Biochemist: The target is a DUF3489 domain-containing protein from Hyphomicrobiales, possibly just one domain of it, and the binder is an antibody Fv.

Target sequence: MAPGRGEPPVTKISKSSKNAVASTKAQKIISLLQRNAGATIAELSKATGWQAHSVRGFLSGTLKKRGFQIKSSQKEGKPRRYVIAGGDQ

Starting binder: VH: EVQLVESGAEVKKPGSSVKVSCMASGGTFSDSAFSWVRQAPGQGLEWMGGIELIFGITNYAQKFQGRVTITADASTSTVYMELSSLRSEDTAVYYCARNRSADDDDRGNDAMDVWGQGTTVTVSS VL: QSALTQPASLSGSPGQSITISCSGSSSDIGIGDYVSWYQQHPGKAPKLIIYDVSKRSSGVSDRLSGSKSGTTASLTISGLQAEDEADYYCSSRSSGGKAVFGGGTKLTVL

Structure prediction before any mutation:
């Protein structure tokens, strides 16, 4: 049983639904970036409903501040893919 | 059509190392990810680690950290798994598996959709 | 010890339905949609049957279906046949980009 959320306590009054929605979408981005092939900005936009610039800002700002290491790679003729570098290092 | 062919059975002494090869045919090797999974006699499947070639990332199960090394050689389309400091409990069948490629669809690239035939490694005491 | 919990064995009669459970932590099952299921007959390599919780691998019968609720994934086999007798493993990607397997379920068709 791991509650695993960085959310404020339940006793906090008012606006919790907007934070929960943002946290859920953030968790979805992180989950997609942890898969073997990672994700493209378009795939992350589709999964969250966010515009591309918001996704890019989240990767470069929020995830970086949380300590995630983001790698990217691009094959000729295909969109750039992003991944959270995990594993042994 | 992707196929994985593993190297032949090995008999090893405790304290030695083993290196199993897995040759991939079909598909695009450099866009792929591969996993190594072992199965001791009468036991379940145990994920050992994997290599993802788009980004050059390896991941190892904590249990094998420090004893396992997974590498790839694109010129021969071959993935290798080396397990060192062998013990009798390392006696198992070692499978390589390809994780689904992003080219197959946009999803499912963590699932192991193609499997080698398995390599039996016996560590005799 | 396995991070994903499955019953060690189950049995059913031909024509019946059975469900194999796979329980884990929120980080192993609850958040992501990447639970997969593997079938293994004696002496054979595992075969992918279900991926992304509910998608059937190519050539897999529609008698097999997958689902997830909370932190429990389920594989349901309807219309049991002798060929369904095998070991079944669930798998998911854990946090940190590592995979985990359930302990396996031996399914007997009586």
């Amino acid at each position: 049983m791991a509650p695993g959320r960085g959310e404020p306590p339940v006793t906090k009054i008012s606006k919790s639904s907007k934070n929960a929605v943002a946290s859920t979408k953030a968790q979805k981005i992180i989950s997609l970036l942890q898969r073997n092939a990672g994700a493209t900005i378009a795939e992350l936009s589709k999964a969250t409903g966010w515009q591309a610039h918001s996704v890019r800002g989240f990767l470069s700002g929020t995830l970086k501040k949380r300590g995630f290491q983001i790698k990217s790679s691009q094959k000729e003729g295909k969109p750039r893919r992003y991944v959270i570098a995990g594993g042994d290092q | 059509e992707v196929q994985l062919v593993e190297s032949g059975a090995e008999v090893k002494k405790p304290g030695s190392s083993v290196k199993v090869s897995c040759m991939a045919s079909g598909g695009t090797f450099s866009d792929s990810a591969f996993s190594w999974v072992r199965q001791a006699p009468g036991q379940g499947l145990e994920w050992m680690g994997g290599i993802e070639l788009i980004f050059g990332i390896t991941n190892y199960a904590q249990k094998f950290q420090g004893r396992v090394t997974i590498t790839a050689d694109a010129s021969t389309s071959t993935v290798y798994m080396e397990l060192s400091s062998l013990r009798s409990e390392d006696t198992a069948v070692y499978y390589c598996a390809r994780n689904r490629s992003a080219d197959d669809d946009d999803r499912g690239n963590d699932a192991m959709d193609v499997w080698g035939q398995g390599t039996t490694v016996t560590v005799s005491s | 010890q396995s991070a994903l919990t499955q019953p060690a064995s189950l049995s059913g009669s031909p024509g019946q339905s059975i469900t194999i459970s796979c329980s884990g932590s929120s980080s192993d099952i609850g958040i992501g949609d990447y639970v997969s299921w593997y079938q293994q007959h004696p002496g054979k390599a595992p075969k992918l049957i279900i991926y992304d919780v509910s998608k059937r691998s190519s050539g897999v019968s529609d008698r097999l279906s997958g689902s997830k609720s909370g932190t429990t994934a389920s594989l349901t086999i309807s219309g049991l046949q002798a060929e369904d007798e095998a070991d079944y493993y669930c798998s998911s990607r854990s946090s940190g980009g590592k995979a985990v397997f359930g302990g396996g379920t031996k399914l007997t068709v009586l």

Where do they meet?

Structural biologist: Around the target's R35–A37 loop and the strands holding K71–S73 and R81–V83. Binder residues carry H: or L: for heavy or light chain, target residues have no prefix, and numbering is sequential along each chain. Every verdict on binding comes from computed assessments of predicted structures, with nothing measured.

Biochemist: What does L:G96P do?

Structural biologist: The CDR-L3 glycine only grazes Q34 and G86. The variant is predicted to bind better and becomes the parent, the design that further mutations build on. Proline rests against Q34, I84 and G86, while H:S30 gains hydrogen bonds to K75 and H:D31 a salt bridge to K78. The ring probably adds nonpolar contact and stiffens the loop.

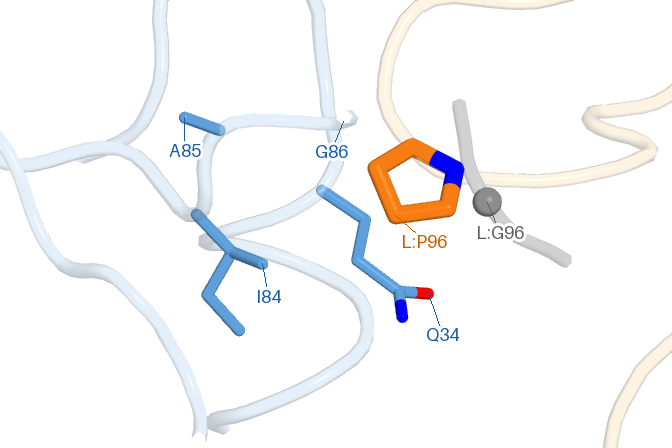
L:G96P beside Q34, I84 and G86, with the old side chain gray, the new one orange and target residues blue. Here and below, any dashes link polar atoms that lie close in one sampled model; some don't hold up in repeat predictions, and the text doesn't count them.

Biochemist: And L:Y34H, in CDR-L1?

Structural biologist: The tyrosine lies against R35. Predicted binding is about the same, so the parent stays. Histidine merely brushes S31, but H:N109 picks up contact with R35 and A37, which may compensate.

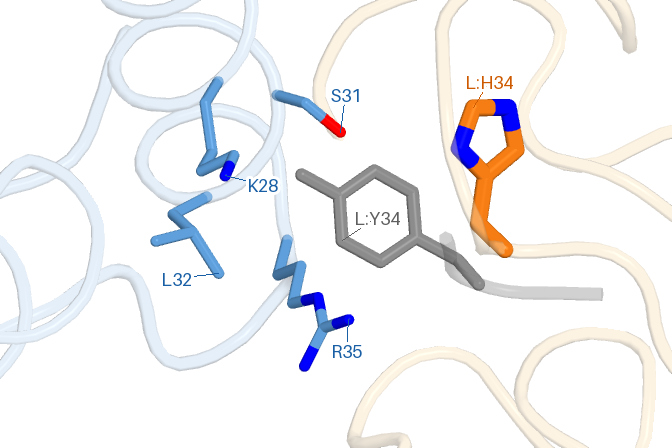
L:Y34H with S31, L32 and R35.

Biochemist: How does H:D31W/H:A33Q fare?

Structural biologist: In CDR-H1, the aspartate forms salt bridges with K75 and K78, and the alanine touches N36. This pair is predicted to bind far worse. No reliable pose emerges, so lost charge pairing and crowding at N36 are only possible explanations.

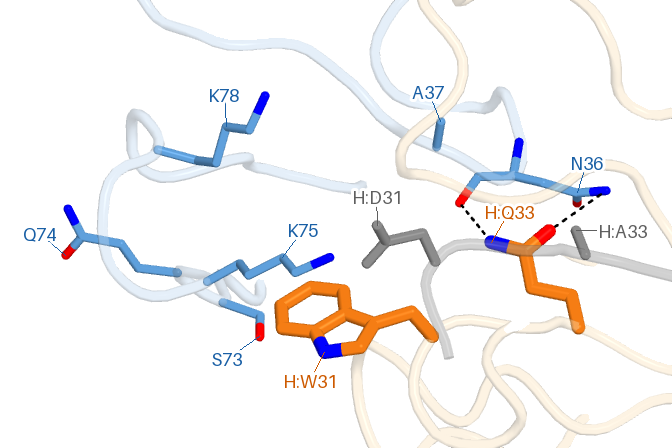
H:D31W/H:A33Q with N36, K75 and K78.

Biochemist: What about H:I57L/H:R107Y?

Structural biologist: The CDR-H2 isoleucine skims K71 and V83, and the CDR-H3 arginine skims R35, G38 and E43. The variant is predicted to bind better, and both mutations are kept. Leucine settles against K71 and A85, while tyrosine meets L32 and E43 and makes a backbone hydrogen bond to R35. L:R93 also gains a hydrogen bond to Q34. Closer packing probably helps, though neither mutation can be credited alone.

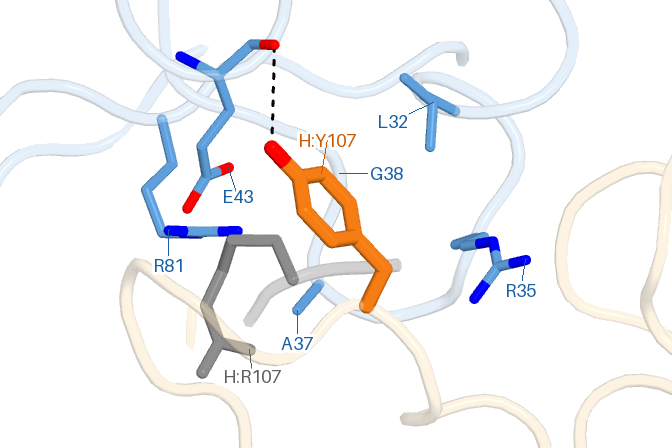
H:R107Y among L32, R35 and E43.

Biochemist: What happens with H:N99D?

Structural biologist: This CDR-H3 asparagine hardly reaches N36. With aspartate, the design is predicted to bind better and takes over as parent. The new residue hydrogen-bonds to N36, plausibly securing that target loop, although L:R93 loses its new bond to Q34.

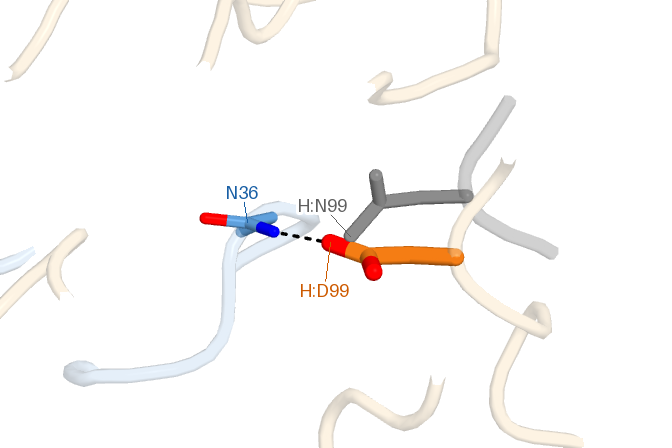
H:N99D next to N36.

Biochemist: And H:G108E, in the same loop?

Structural biologist: The glycine has only faint contact with R35. This variant is predicted to bind worse. Glutamate makes a backbone hydrogen bond to R35, but the pose shifts and H:S30 loses its backbone bond to K75. A side chain here may be hard to accommodate without disturbing the fit.

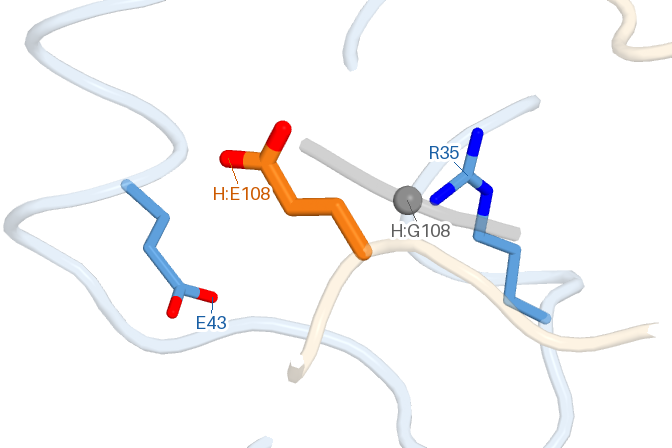
H:G108E near R35 and E43, with the old binder laid onto the new pose.

Biochemist: Suppose the mutations are H:F55Y/H:A102E/H:Y107F/H:G108I.

Structural biologist: H:F55 nestles among A37, S72, S73, R81, Y82 and V83. H:Y107 leans on L32, while H:A102 and H:G108 graze R35. The combination is predicted to bind far worse. H:Y55 keeps those neighbours and hydrogen-bonds to the A37 backbone, H:F107 meets L32 and E43, H:I108 meets A37, and H:E102 has no stable partner. The H:S30 backbone bond to K75 goes, but this variant alone cannot assign blame.

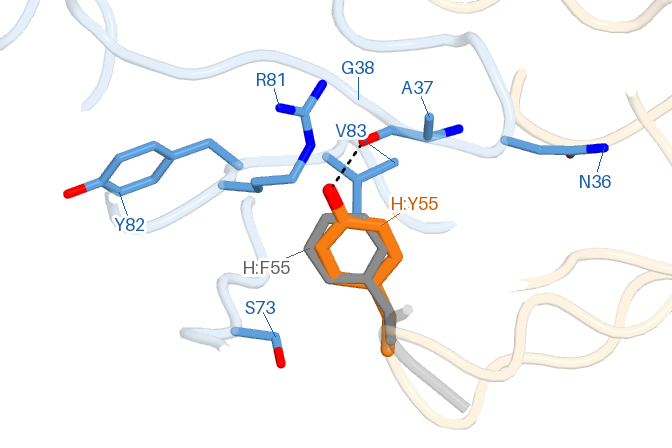
H:F55Y with A37, S73 and R81–V83.

Biochemist: What comes of L:P96H?

Structural biologist: The proline sits against Q34 and I84. With histidine, the binder is predicted to bind far worse and cannot be placed with confidence. Perhaps the larger, more polar ring fits poorly beside I84, or the loop needs proline's rigidity.

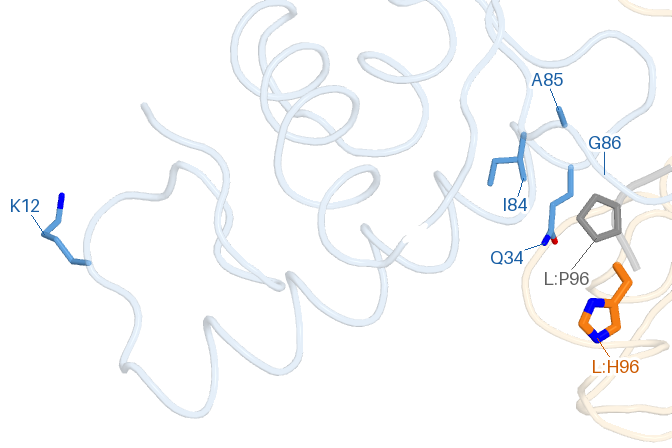
L:P96H with Q34, I84 and G86.

Biochemist: How about H:I54V/H:L57F/H:D106S/H:D110G?

Structural biologist: H:I54 touches A37 and has a backbone hydrogen bond to S73, H:L57 contacts K71, A85 and Q89, and H:D106 brushes R35. H:D110 lies along R35 and N36, bonding to the N36 backbone. The set is predicted to bind far worse, with no trustworthy pose. Removing the H:D110 side chain is a plausible cause, but it is not isolated.

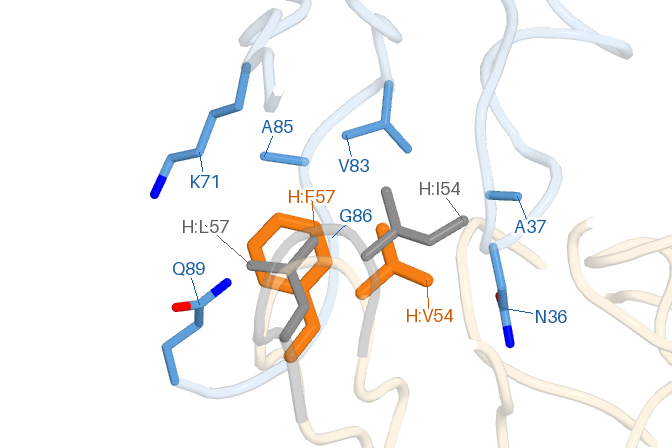
H:I54V/H:L57F with A37, K71, A85 and Q89.

Biochemist: And H:F55Y by itself?

Structural biologist: The phenylalanine occupies that patch of A37, S72, S73 and R81–V83. Adding just a hydroxyl gives a variant predicted to bind far worse. Tyrosine hydrogen-bonds to the A37 backbone, but H:I54 loses contact with A37 and H:S30 its backbone bond to K75. Fitting a polar group here probably costs more than the new bond repays. This mutation could suffice to explain the earlier combination containing it.

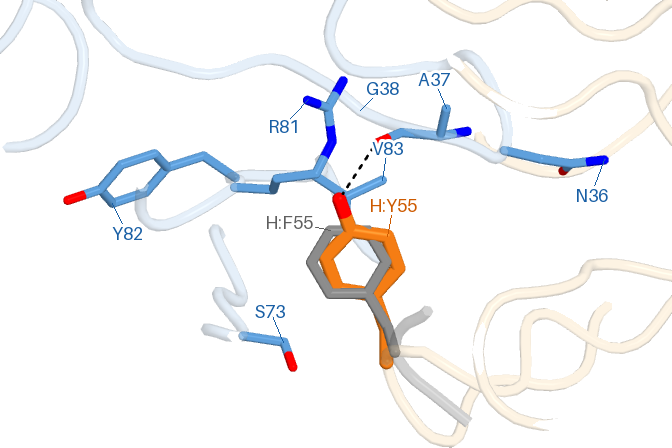
H:F55Y beside A37, G38, S73 and R81–V83.

Biochemist: What is the effect of H:T58L/H:D99Q?

Structural biologist: The threonine has a backbone hydrogen bond to Q89, and the aspartate bonds to N36. Here the design is predicted to bind worse. Leucine scarcely reaches Q89, while glutamine still hydrogen-bonds to N36. Either the weakened Q89 contact or glutamine's extra length and missing charge might be responsible.

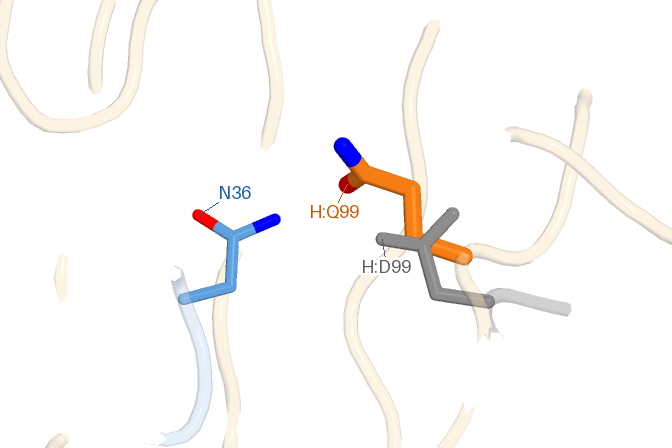
H:D99Q next to N36.

Biochemist: H:E52R reverses a charge in CDR-H2. What follows?

Structural biologist: The glutamate rests on N36. The arginine variant is predicted to bind better and becomes the parent. It keeps that contact, reaches A85 and hydrogen-bonds to the backbone of I84 and A85. Its long side chain can donate to backbone carbonyls, as glutamate cannot, which likely outweighs losing the H:S30 backbone bond to K75.

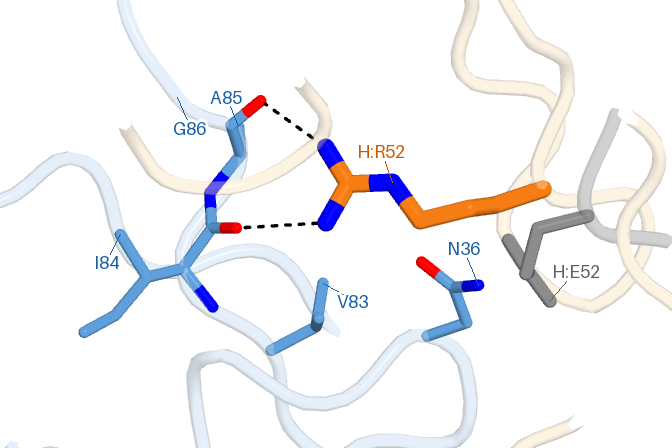
H:E52R with N36, I84 and A85.

Biochemist: Where does H:A33G/H:I54L/H:Y107F/H:D110E lead?

Structural biologist: In the parent, H:A33 touches N36, H:I54 engages A37 and S73, H:Y107 grazes R35, and H:D110 holds R35 and N36. The variant is predicted to bind worse. Glycine lets go of N36, leucine contacts S73, K75 and R81, phenylalanine meets L32 and E43, and glutamate bonds to the backbone of R35 and N36. The pose shifts and H:D99 loses its backbone bond to N36, so a disturbed fit there may outweigh the additions.

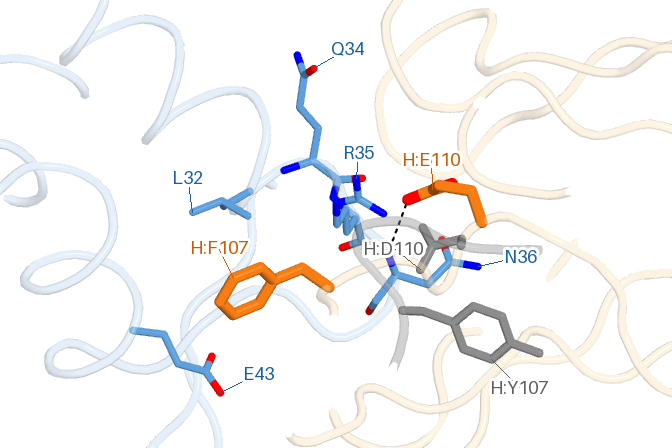
H:Y107F/H:D110E with L32, R35, N36 and E43, the old binder laid onto the new pose.

Biochemist: What does L:R93L do in CDR-L3?

Structural biologist: The arginine makes only glancing contact with N36. The leucine variant is predicted to bind worse. Leucine lies against Q34 and L:Y34 gains contacts with S31 and R35, but the H:D99 backbone bond to N36 disappears. A nonpolar residue may suit the polar surroundings of N36 poorly.

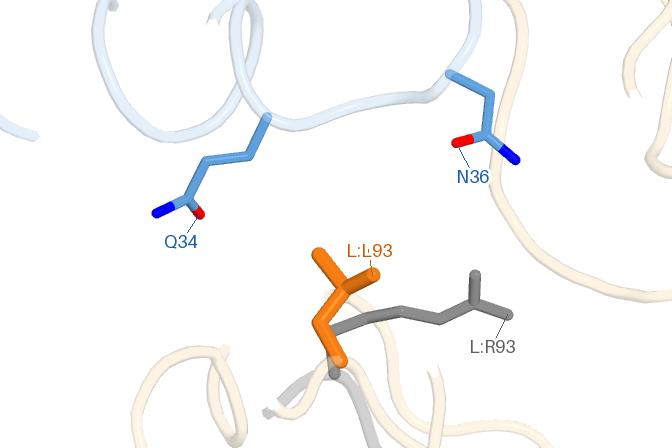
L:R93L with Q34 and N36.

Biochemist: And L:R93K?

Structural biologist: It replaces the same arginine at the edge of N36. Predicted binding is essentially unchanged, and the parent keeps arginine. Lysine hydrogen-bonds to N36. Taken with leucine, this suggests that a long, positively charged donor suits the position.

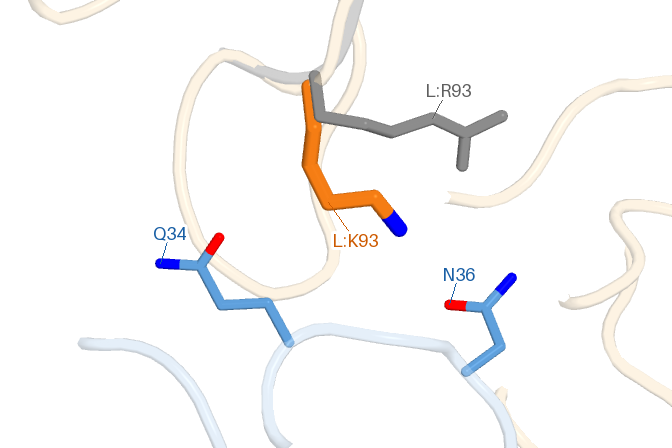
L:R93K with Q34 and N36.

Biochemist: How does H:I54V/H:F55M/H:A102G/L:G30N compare?

Structural biologist: H:I54 and H:F55 both touch A37 and the neighbouring strand surface, H:A102 has a backbone hydrogen bond to R35, and L:G30 has no lasting contact. This variant is predicted to bind far worse. Valine only brushes S73, methionine keeps the strand contacts but loses A37, and neither H:G102 nor L:N30 engages the target. Looser packing around A37 is a reasonable guess, though the effects cannot be separated.

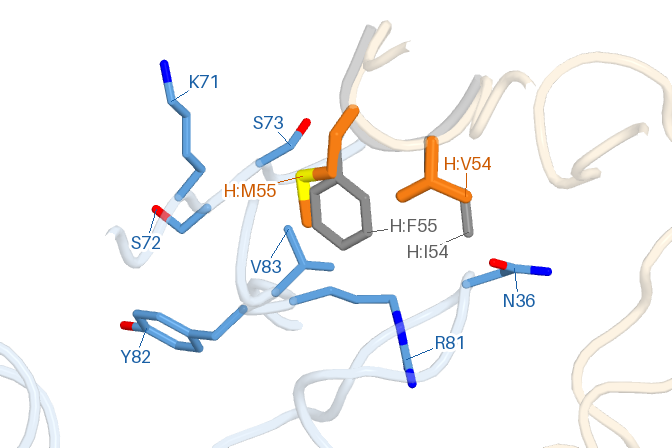
H:I54V/H:F55M with S72, S73 and R81–V83.

Biochemist: What about H:T28S/H:R100I/H:A102V/L:D28N?

Structural biologist: Of these, only H:A102 has a consistent target contact, its backbone bond to R35. The variant is predicted to bind better, and all its mutations are kept. None of the new residues steadily touches the target, but the pose shifts: H:I54 gains R81, H:F55 gains G38, and H:D105 makes a backbone bond to R35, while H:D99 loses a hydrogen bond to N36. The effect seems indirect, and the contacts do not reveal which mutation causes it.

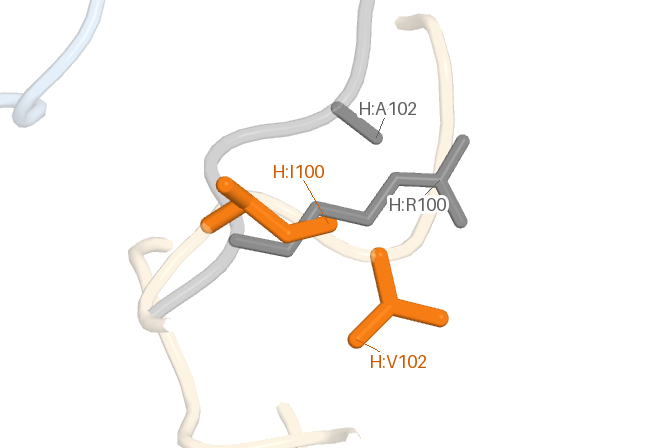
H:R100I/H:A102V with the old binder laid onto the new pose and no target residue close enough to draw.

Biochemist: Which design comes out best overall?

Structural biologist: That variant, which carries H:T28S/H:E52R/H:I57L/H:N99D/H:R100I/H:A102V/H:R107Y/L:D28N/L:G96P. It is predicted to bind far better than the starting design, and its modelled interface is confident.

Final binder: VH: EVQLVESGAEVKKPGSSVKVSCMASGGSFSDSAFSWVRQAPGQGLEWMGGIRLIFGLTNYAQKFQGRVTITADASTSTVYMELSSLRSEDTAVYYCARDISVDDDDYGNDAMDVWGQGTTVTVSS VL: QSALTQPASLSGSPGQSITISCSGSSSNIGIGDYVSWYQQHPGKAPKLIIYDVSKRSSGVSDRLSGSKSGTTASLTISGLQAEDEADYYCSSRSSPGKAVFGGGTKLTVL

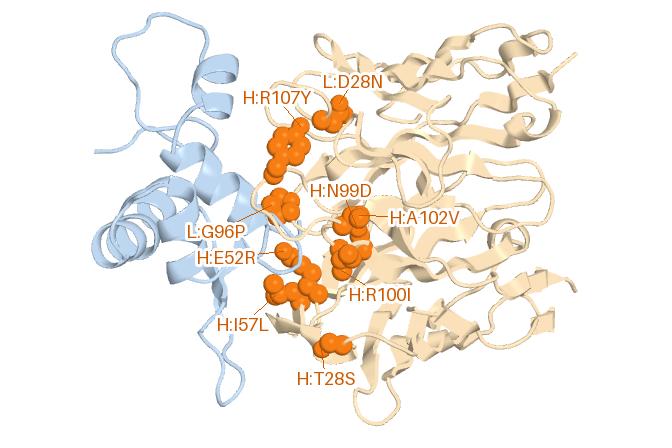
The whole final complex, with the target pale blue, the binder pale orange and side chains that differ from the start as orange spheres.

Biochemist: So what does this target want from a binder?

Structural biologist: The predictions favor hydrogen bonds around R35 and N36, with close packing alongside. Aspartates at H:99 and H:110 and the CDR-H3 backbone hold that loop, with a small alanine at H:33 and arginine or lysine at L:93. Phenylalanine at H:55 covers A37 and the strands, beside isoleucine at H:54. The I84–G86 stretch favors proline at L:96 and arginine at H:52 to bond with its backbone. Leucine at H:57 and tyrosine at H:107 are supported as a pair. Complementary charges complete the modelled site: H:D31 with K75, H:D106 with K28, and L:K98 with D88.

The predictions argue against tyrosine at H:55, histidine at L:96, glutamate at H:108 and leucine at L:93. Less directly, they discourage enlarging H:31 and H:33 together, and combinations that trim H:54 or H:110. An extra hydrogen bond seems worthwhile only when the surrounding fit can accommodate it.